# Mutating a minibinder against a Rhodobacterales thioesterase

The target was a thioesterase from Rhodobacterales, or possibly one domain of it. The site was mainly a helix and the following loop near its C-terminus, mixing acidic side chains with small nonpolar ones.

Target: MTDVPFLTPLSPNQQRAFGLTEPWPLALADRVRFAELDPLNHVNNVAYLIWFEGARVTYFKHVGLTTYTAPDSEPRIVIRRGEIDWLQEMRADEEYVVVTRTVDYRTTSFTLRQEIWSGGTVRAAFTCVIVLLMPDGSGRMPIPEPVRDRFHAVDGVERRVDAP

Starting 81-residue binder: NDVGREIELLLTSLTDRKDDWFPVTATILERRGDFYRVRFPSGWIGSFRFTGDDRRDRFILRNARTGRVIKEFRVRIEREN

Here is the predicted structure of the unmutated complex.
Amino acid sequence: MTDVPFLTPLSPNQQRAFGLTEPWPLALADRVRFAELDPLNHVNNVAYLIWFEGARVTYFKHVGLTTYTAPDSEPRIVIRRGEIDWLQEMRADEEYVVVTRTVDYRTTSFTLRQEIWSGGTVRAAFTCVIVLLMPDGSGRMPIPEPVRDRFHAVDGVERRVDAP
Amino acid sequence: NDVGREIELLLTSLTDRKDDWFPVTATILERRGDFYRVRFPSGWIGSFRFTGDDRRDRFILRNARTGRVIKEFRVRIEREN
């Protein structure tokens, strides 16, 4: 199924039409570009990271952490650490979906899981820890209540009880 | 029959003093008159009675496995398909 819109968040029904068994909080569709191929006609490893980043930017706007238009008053969002698995090669003109969800959160940080799906299989997976800093960078910032409400309602997670 | 159709809701905290409404696209599991039960992208279950008065309409979010109330929100319907 490839009738989903590109670069616009997919509804649960659109995600299922693409082949995702269970819907994710955010799913964005796109197509591999020629410029993303290496000399062996496979998608360059760096391209996966660029796709993950674009999805994270949309996700942060989607959950209300930032608009990216008011840096002096919005939290700074930084990756503390991340782990990527390249699981299966991709080729020219493949359509794919990048999915993103929060898997846990603490007072000033949360862990994201992202996957790239194409042809019914996961092609790459990225897990990263996101830390919020005050707009001026002076220290860590608590996750705002509206964002926590989105984590509960959309991502299906509660605050981690065994962490500060 | 509305079951399986999508509904776009706006939710906010019961004590909200700002415009912190956020959208959720949910799947209708049950509708009886003005009562809705919906499934969220998370798989969790929500229910509400929609009268159109967001000061009275309450969305109750429950853990799908345990049935425990997670949180209660004010609710509006942004779009019905």

All structures and binding effects here are model predictions, and experiments might disagree. Each step mutated the incumbent, the best binder so far, and was judged against it.

## Step 1: Glu6 to Lys, Phe22 to Pro, Pro23 to Ala

The binder's strand residue Glu6 hydrogen-bonded to target Ser11 and Asn13. On the next strand, Phe22 lay against target Asp149, Arg150 and Ala153, while Pro23 grazed Arg150. Predicted affinity decreased, and no reliable pose emerged. Proline may have disrupted the strand, though the mutations were not separated.

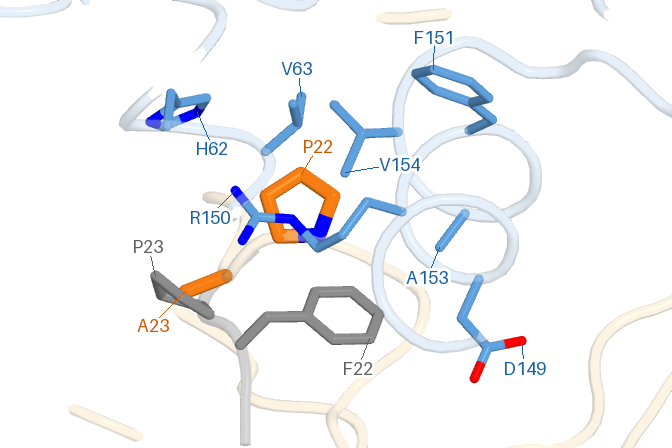
Phe22 to Pro and Pro23 to Ala, overlaid on the earlier pose near target Asp149, Arg150 and Ala153, with old side chains gray, new ones orange and target residues blue. Dashes in these pictures mark polar contacts in a single prediction; the description keeps to bonds found in a majority of the models.

## Step 2: Glu6 to Thr, Phe22 to Glu, Thr25 to Phe

Glu6 and Phe22 had the same partners, and Thr25, on Phe22's strand, touched target Pro12. The predicted effect was negative, again with an uncertain pose. Losing Glu6 or Phe22 could explain both this step and the previous one.

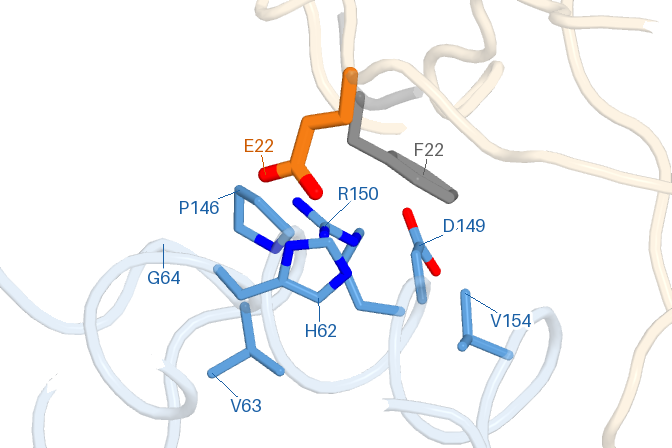
Phe22 to Glu, overlaid on the earlier pose near target Asp149, Arg150 and Val154.

## Step 3: Ser42 to Gly, Arg68 to Met, Lys71 to Asn

In the loops, Ser42 shared a backbone hydrogen bond with target Val154, and Arg68 paired with target Glu158. Strand residue Lys71 formed salt bridges with target Glu145 and Asp149. By the model, this variant was less likely to bind, and its placement was unreliable. Removing positive charge opposite acidic residues perhaps contributed.

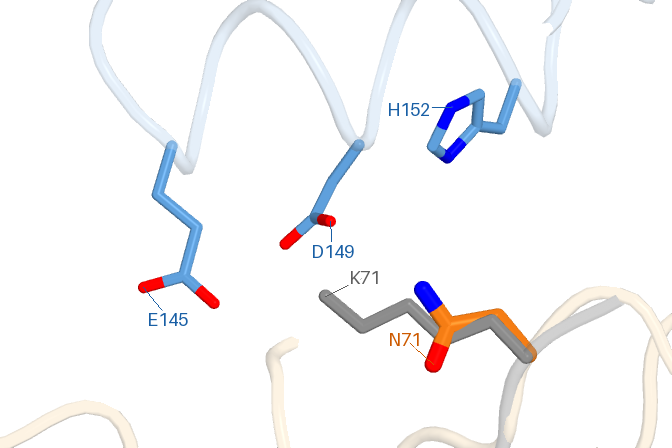
Lys71 to Asn, overlaid on the earlier pose near target Glu145, Asp149 and His152.

## Step 4: Asn63 to Gln

Loop residue Asn63 brushed target Glu158. Predicted affinity was essentially unchanged, so the incumbent stayed. The longer amide found no stable partner, suggesting the old contact mattered little.

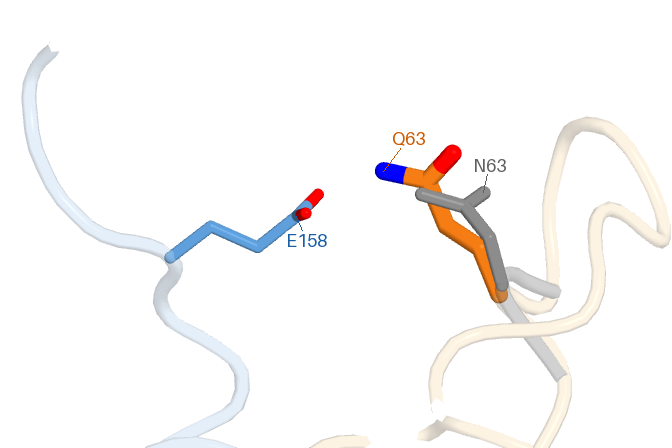
Asn63 to Gln beside target Glu158.

## Step 5: Phe40 to Met

Strand residue Phe40 rested on target Ala153. Predicted affinity increased, making this the incumbent. Methionine kept the contact, while binder Val24, Leu61 and Ile70 gained packing against target Val154, His152 and Glu158, respectively. A flexible chain probably let the surfaces settle closer.

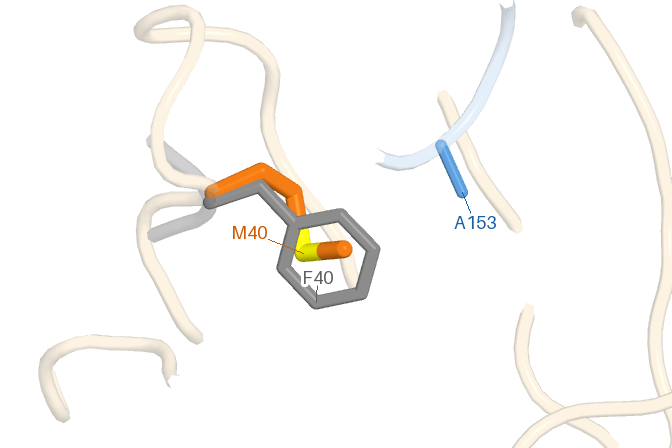
Phe40 to Met beside target Ala153.

## Step 6: Thr25 to Phe, Ser42 to Thr, Ser47 to Thr

Thr25 touched target Pro12, Ser42 met target Val154 and Asp155, and strand residue Ser47 had no lasting partner. The predicted effect was positive, and all three were kept. Phe25 covered Pro12, Thr42 lay against Asp155 and Gly156, and Thr47 remained unengaged. Binder Glu6 traded its earlier partners for a salt bridge to target Arg16. Added nonpolar surface may have helped, but no mutation was isolated.

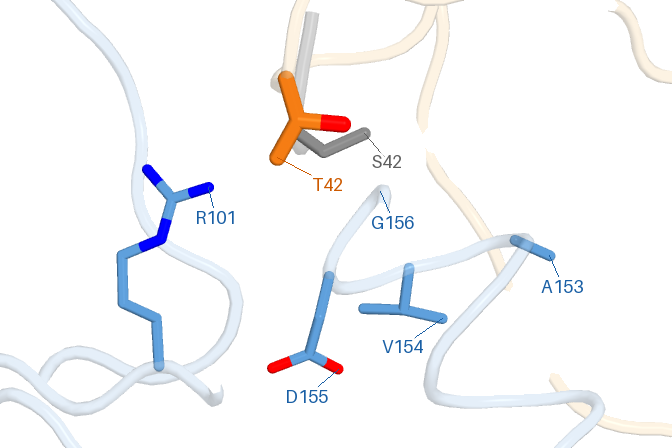
Ser42 to Thr near target Val154, Asp155 and Gly156.

## Step 7: Glu6 to Arg, Arg68 to Asn, Phe73 to Trp

Glu6 and Arg68 paired with target Arg16 and Glu158, and strand residue Phe73 lay on target Asp149 and Ala153. Predicted affinity decreased sharply. Trp73 hydrogen-bonded to Asp149, but Arg6 faced a like charge and Asn68 lost its partner. The broken salt bridges plausibly outweighed any gain.

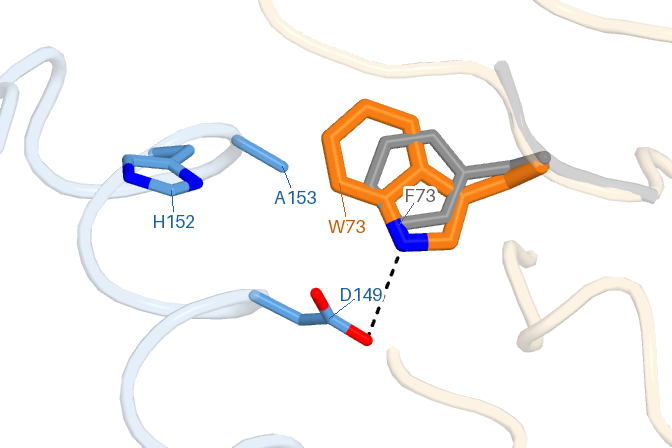
Phe73 to Trp near target Asp149, His152 and Ala153.

## Step 8: Ile70 to Leu

Strand residue Ile70 contacted target His152 and Glu158. The model made this variant much less likely to bind. Leucine retained only Glu158, and binder Val24 left target Ala153. Shifting the side chain's branch apparently spoiled the fit in these surroundings.

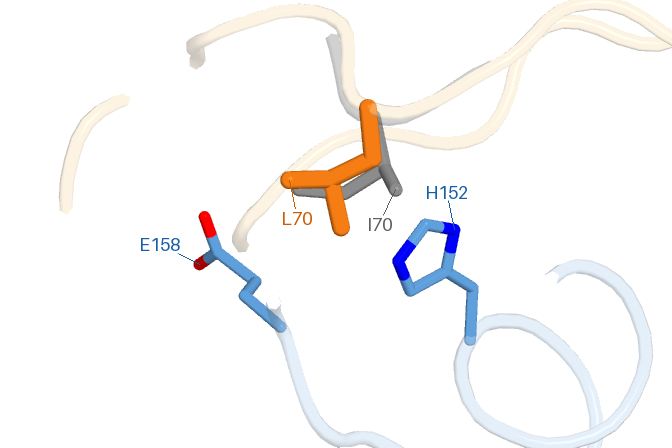
Ile70 to Leu near target His152 and Glu158.

## Step 9: Phe25 to Glu, Ile70 to Leu

Phe25 covered target Pro12, while Ile70 met target His152 and Glu158. The predicted effect was strongly negative. Glu25 hardly reached Pro12, and both Leu70 and binder Trp44 lost His152. Leucine alone had done similar damage, so glutamate was not necessarily responsible.

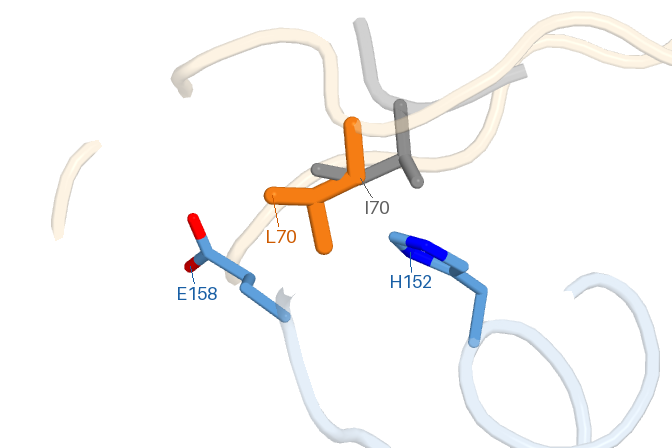
Ile70 to Leu, in the double mutant, near target His152 and Glu158.

## Step 10: Thr15 to Ser, Phe25 to Glu, Lys71 to Ser

Loop residue Thr15 had no steady partner, Phe25 covered target Pro12, and Lys71 bridged target Glu145 and Asp149. Predicted affinity increased, and this became the incumbent. Ser15 reached Glu145, Glu25 still touched Pro12, and Ser71 hydrogen-bonded to target Asp149 and His152. Binder Ser13 also engaged target Pro146 and Asp149. Together, the smaller side chains may have allowed close hydrogen bonds to replace the salt bridges.

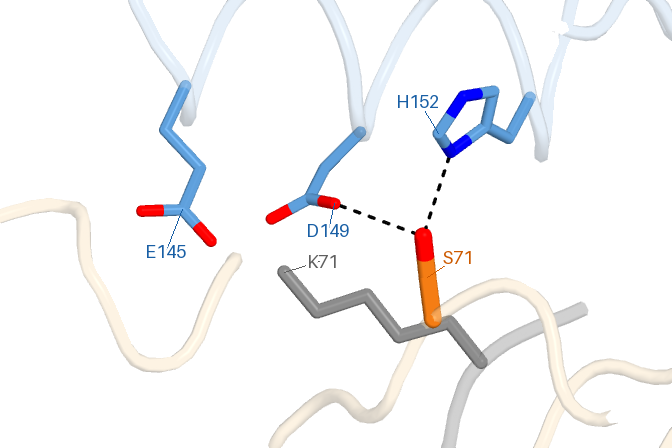
Lys71 to Ser near target Glu145, Asp149 and His152.

## Step 11: Asp16 to Ser, Ile70 to Leu

Loop residue Asp16 touched target Pro146, and Ile70 still met target His152 and Glu158. By the model, the variant was more likely to bind, and both mutations were retained. Ser16 only skimmed Pro146, while Leu70 kept both partners and added a backbone hydrogen bond with His152. The neighboring Ser71 may now have accommodated leucine, or removing Asp16's charge near an acidic helix may have helped.

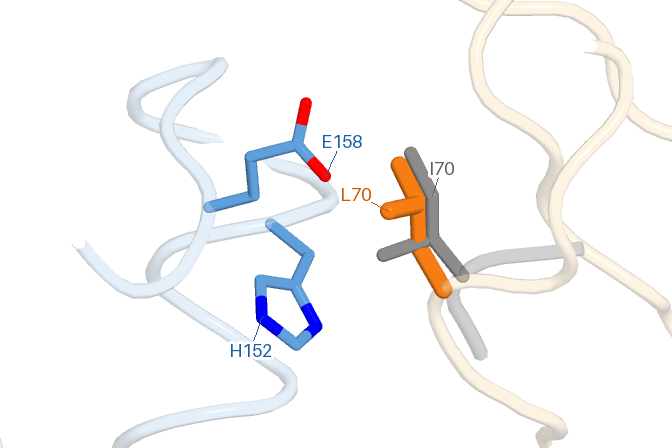
Ile70 to Leu, in the variant carrying Ser16, near target His152 and Glu158.

## Step 12: Ser15 to Glu

Ser15 sat against target Glu145. The predicted effect was about neutral, and serine stayed. Glutamate added contact with target Pro146, perhaps offsetting repulsion from Glu145.

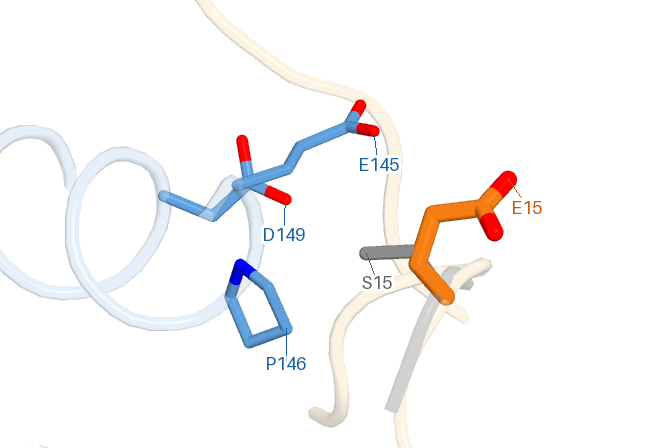
Ser15 to Glu near target Glu145, Pro146 and Asp149.

## Step 13: Asp20 to Ser, Phe22 to Glu, Met40 to Arg

Loop residue Asp20 had no regular partner. Phe22 covered target Arg150, Ala153 and Val154, and Met40 grazed Ala153. Predicted affinity decreased greatly. Ser20 stayed unengaged, Glu22 paired with Arg150, and Arg40 hydrogen-bonded to Ala153's backbone. These polar bonds probably could not repay the loss of nonpolar cover.

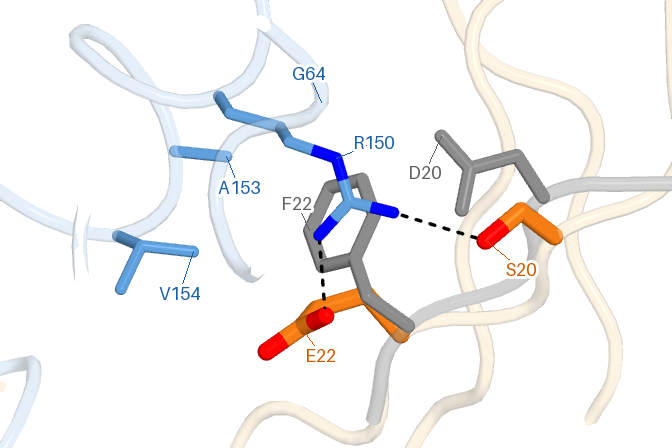
Phe22 to Glu and Asp20 to Ser near target Arg150, Ala153 and Val154.

## Step 14: Ser13 to Asp, Ser16 to Asn

Strand residue Ser13 touched target Pro146 and hydrogen-bonded to target Asp149, while Ser16 skimmed Pro146. The predicted effect was negative. Asp13 kept only Pro146, and Asn16 made no lasting contact. Unlike serine, a charged aspartate cannot donate a hydrogen bond from its side chain, a likely cost here.

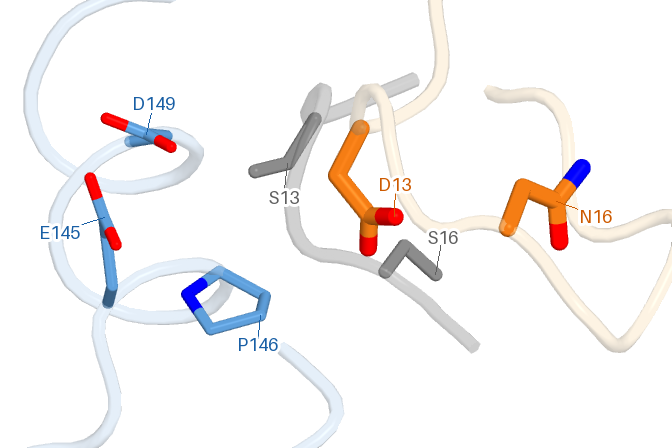
Ser13 to Asp and Ser16 to Asn near target Glu145, Pro146 and Asp149.

## Step 15: Leu11 to Ile, Thr42 to Trp, Trp44 to Gln

Strand residue Leu11 brushed target Ala153, and Thr42 met target Val154 and Gly156. Trp44, on a strand, covered Gly156 and hydrogen-bonded to target His152's backbone. The model judged the variant less likely to bind. Ile11 and Gln44 preserved the old contacts, and Trp42 reached target Arg101 and Asp155, but binder Phe22 left Ala153. The contacts gave no clear explanation.

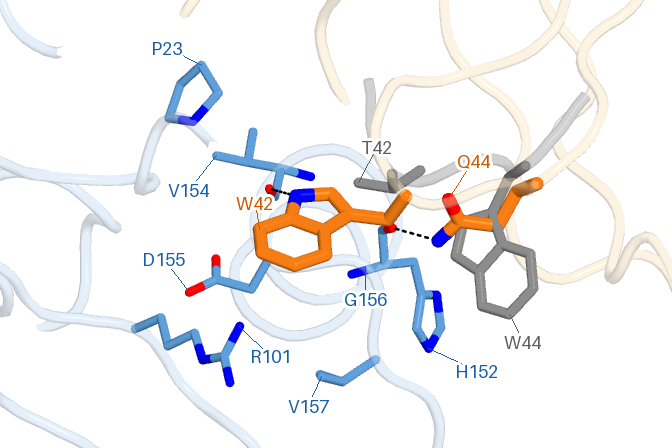
Thr42 to Trp and Trp44 to Gln near target Arg101, His152, Asp155 and Gly156.

## Step 16: Glu25 to Arg, Met40 to Ser, Leu70 to Met

Glu25 and Met40 lightly touched target Pro12 and Ala153, respectively, while Leu70 held target His152 and Glu158. Predicted affinity decreased, and the binder adopted another pose. Ser40 hydrogen-bonded to target Asp136, Met70 met target Ser73 and Glu74, and Arg25 was unengaged. Together, the mutations presumably undermined the original fit.

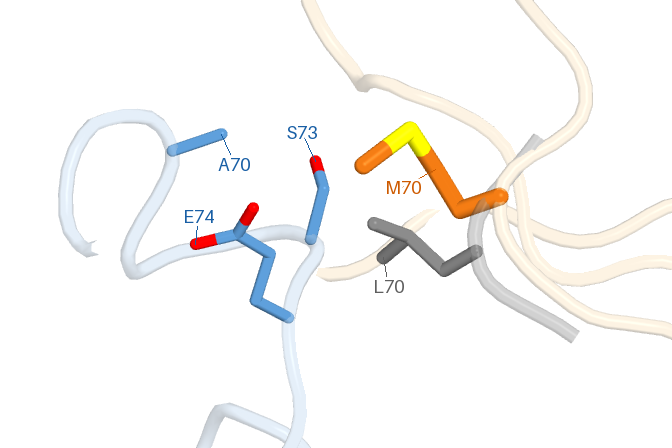
Leu70 to Met near target Ala70, Ser73 and Glu74, with the old binder overlaid on the new pose.

## Step 17: Ser13 to Asp

Ser13 lay against target Pro146 and hydrogen-bonded to target Asp149. The predicted effect was strongly negative, with no trustworthy pose. Replacing a hydrogen-bond donor with a like charge beside Asp149 was the probable cause. Why step 14 was milder remained unclear.

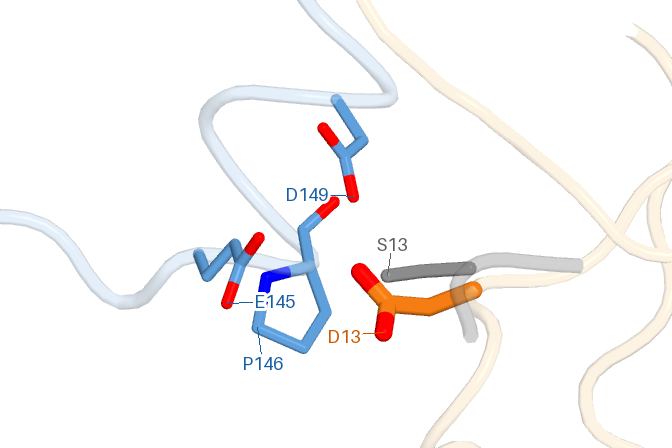
Ser13 to Asp, overlaid on the earlier pose near target Glu145, Pro146 and Asp149.

## The resulting binder and its target's preferences

The best design came from step 11, with a confidently modelled interface and predicted affinity far above the start. It carried Ser15, Ser16, Glu25, Met40, Thr42, Thr47, Leu70 and Ser71.

Final binder: NDVGREIELLLTSLSSRKDDWFPVEATILERRGDFYRVRMPTGWIGTFRFTGDDRRDRFILRNARTGRVLSEFRVRIEREN

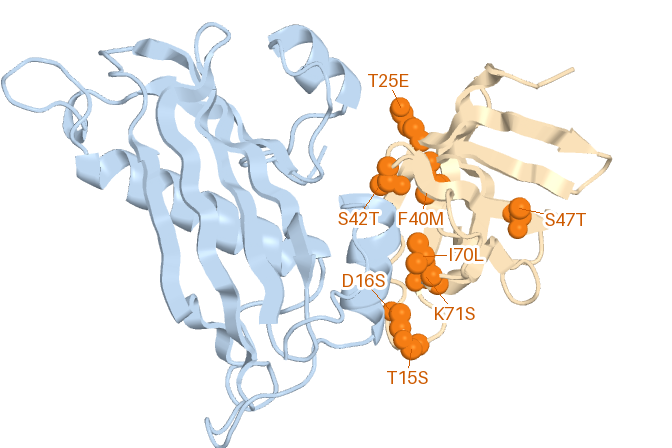
The final complex, with the target pale blue, the binder pale orange and mutated side chains as orange spheres.

The predictions favored nonpolar cover over target Ala153 and its neighbors, supplied by binder Phe22, Leu61 and Phe73, with methionine preferred to phenylalanine at binder position 40. They favored small hydroxyl side chains at binder positions 13 and 71, hydrogen-bonding to target Asp149. Along target His152 and the following loop, the best design used Thr42, Trp44, Asn63 and a branched hydrophobic residue at position 70, where leucine was favored only alongside other mutations.

The clearest thing to avoid was aspartate at binder position 13. Variants that replaced Phe22 or put polar residues at position 40 also had lower predicted affinity, although those mutations always came with others.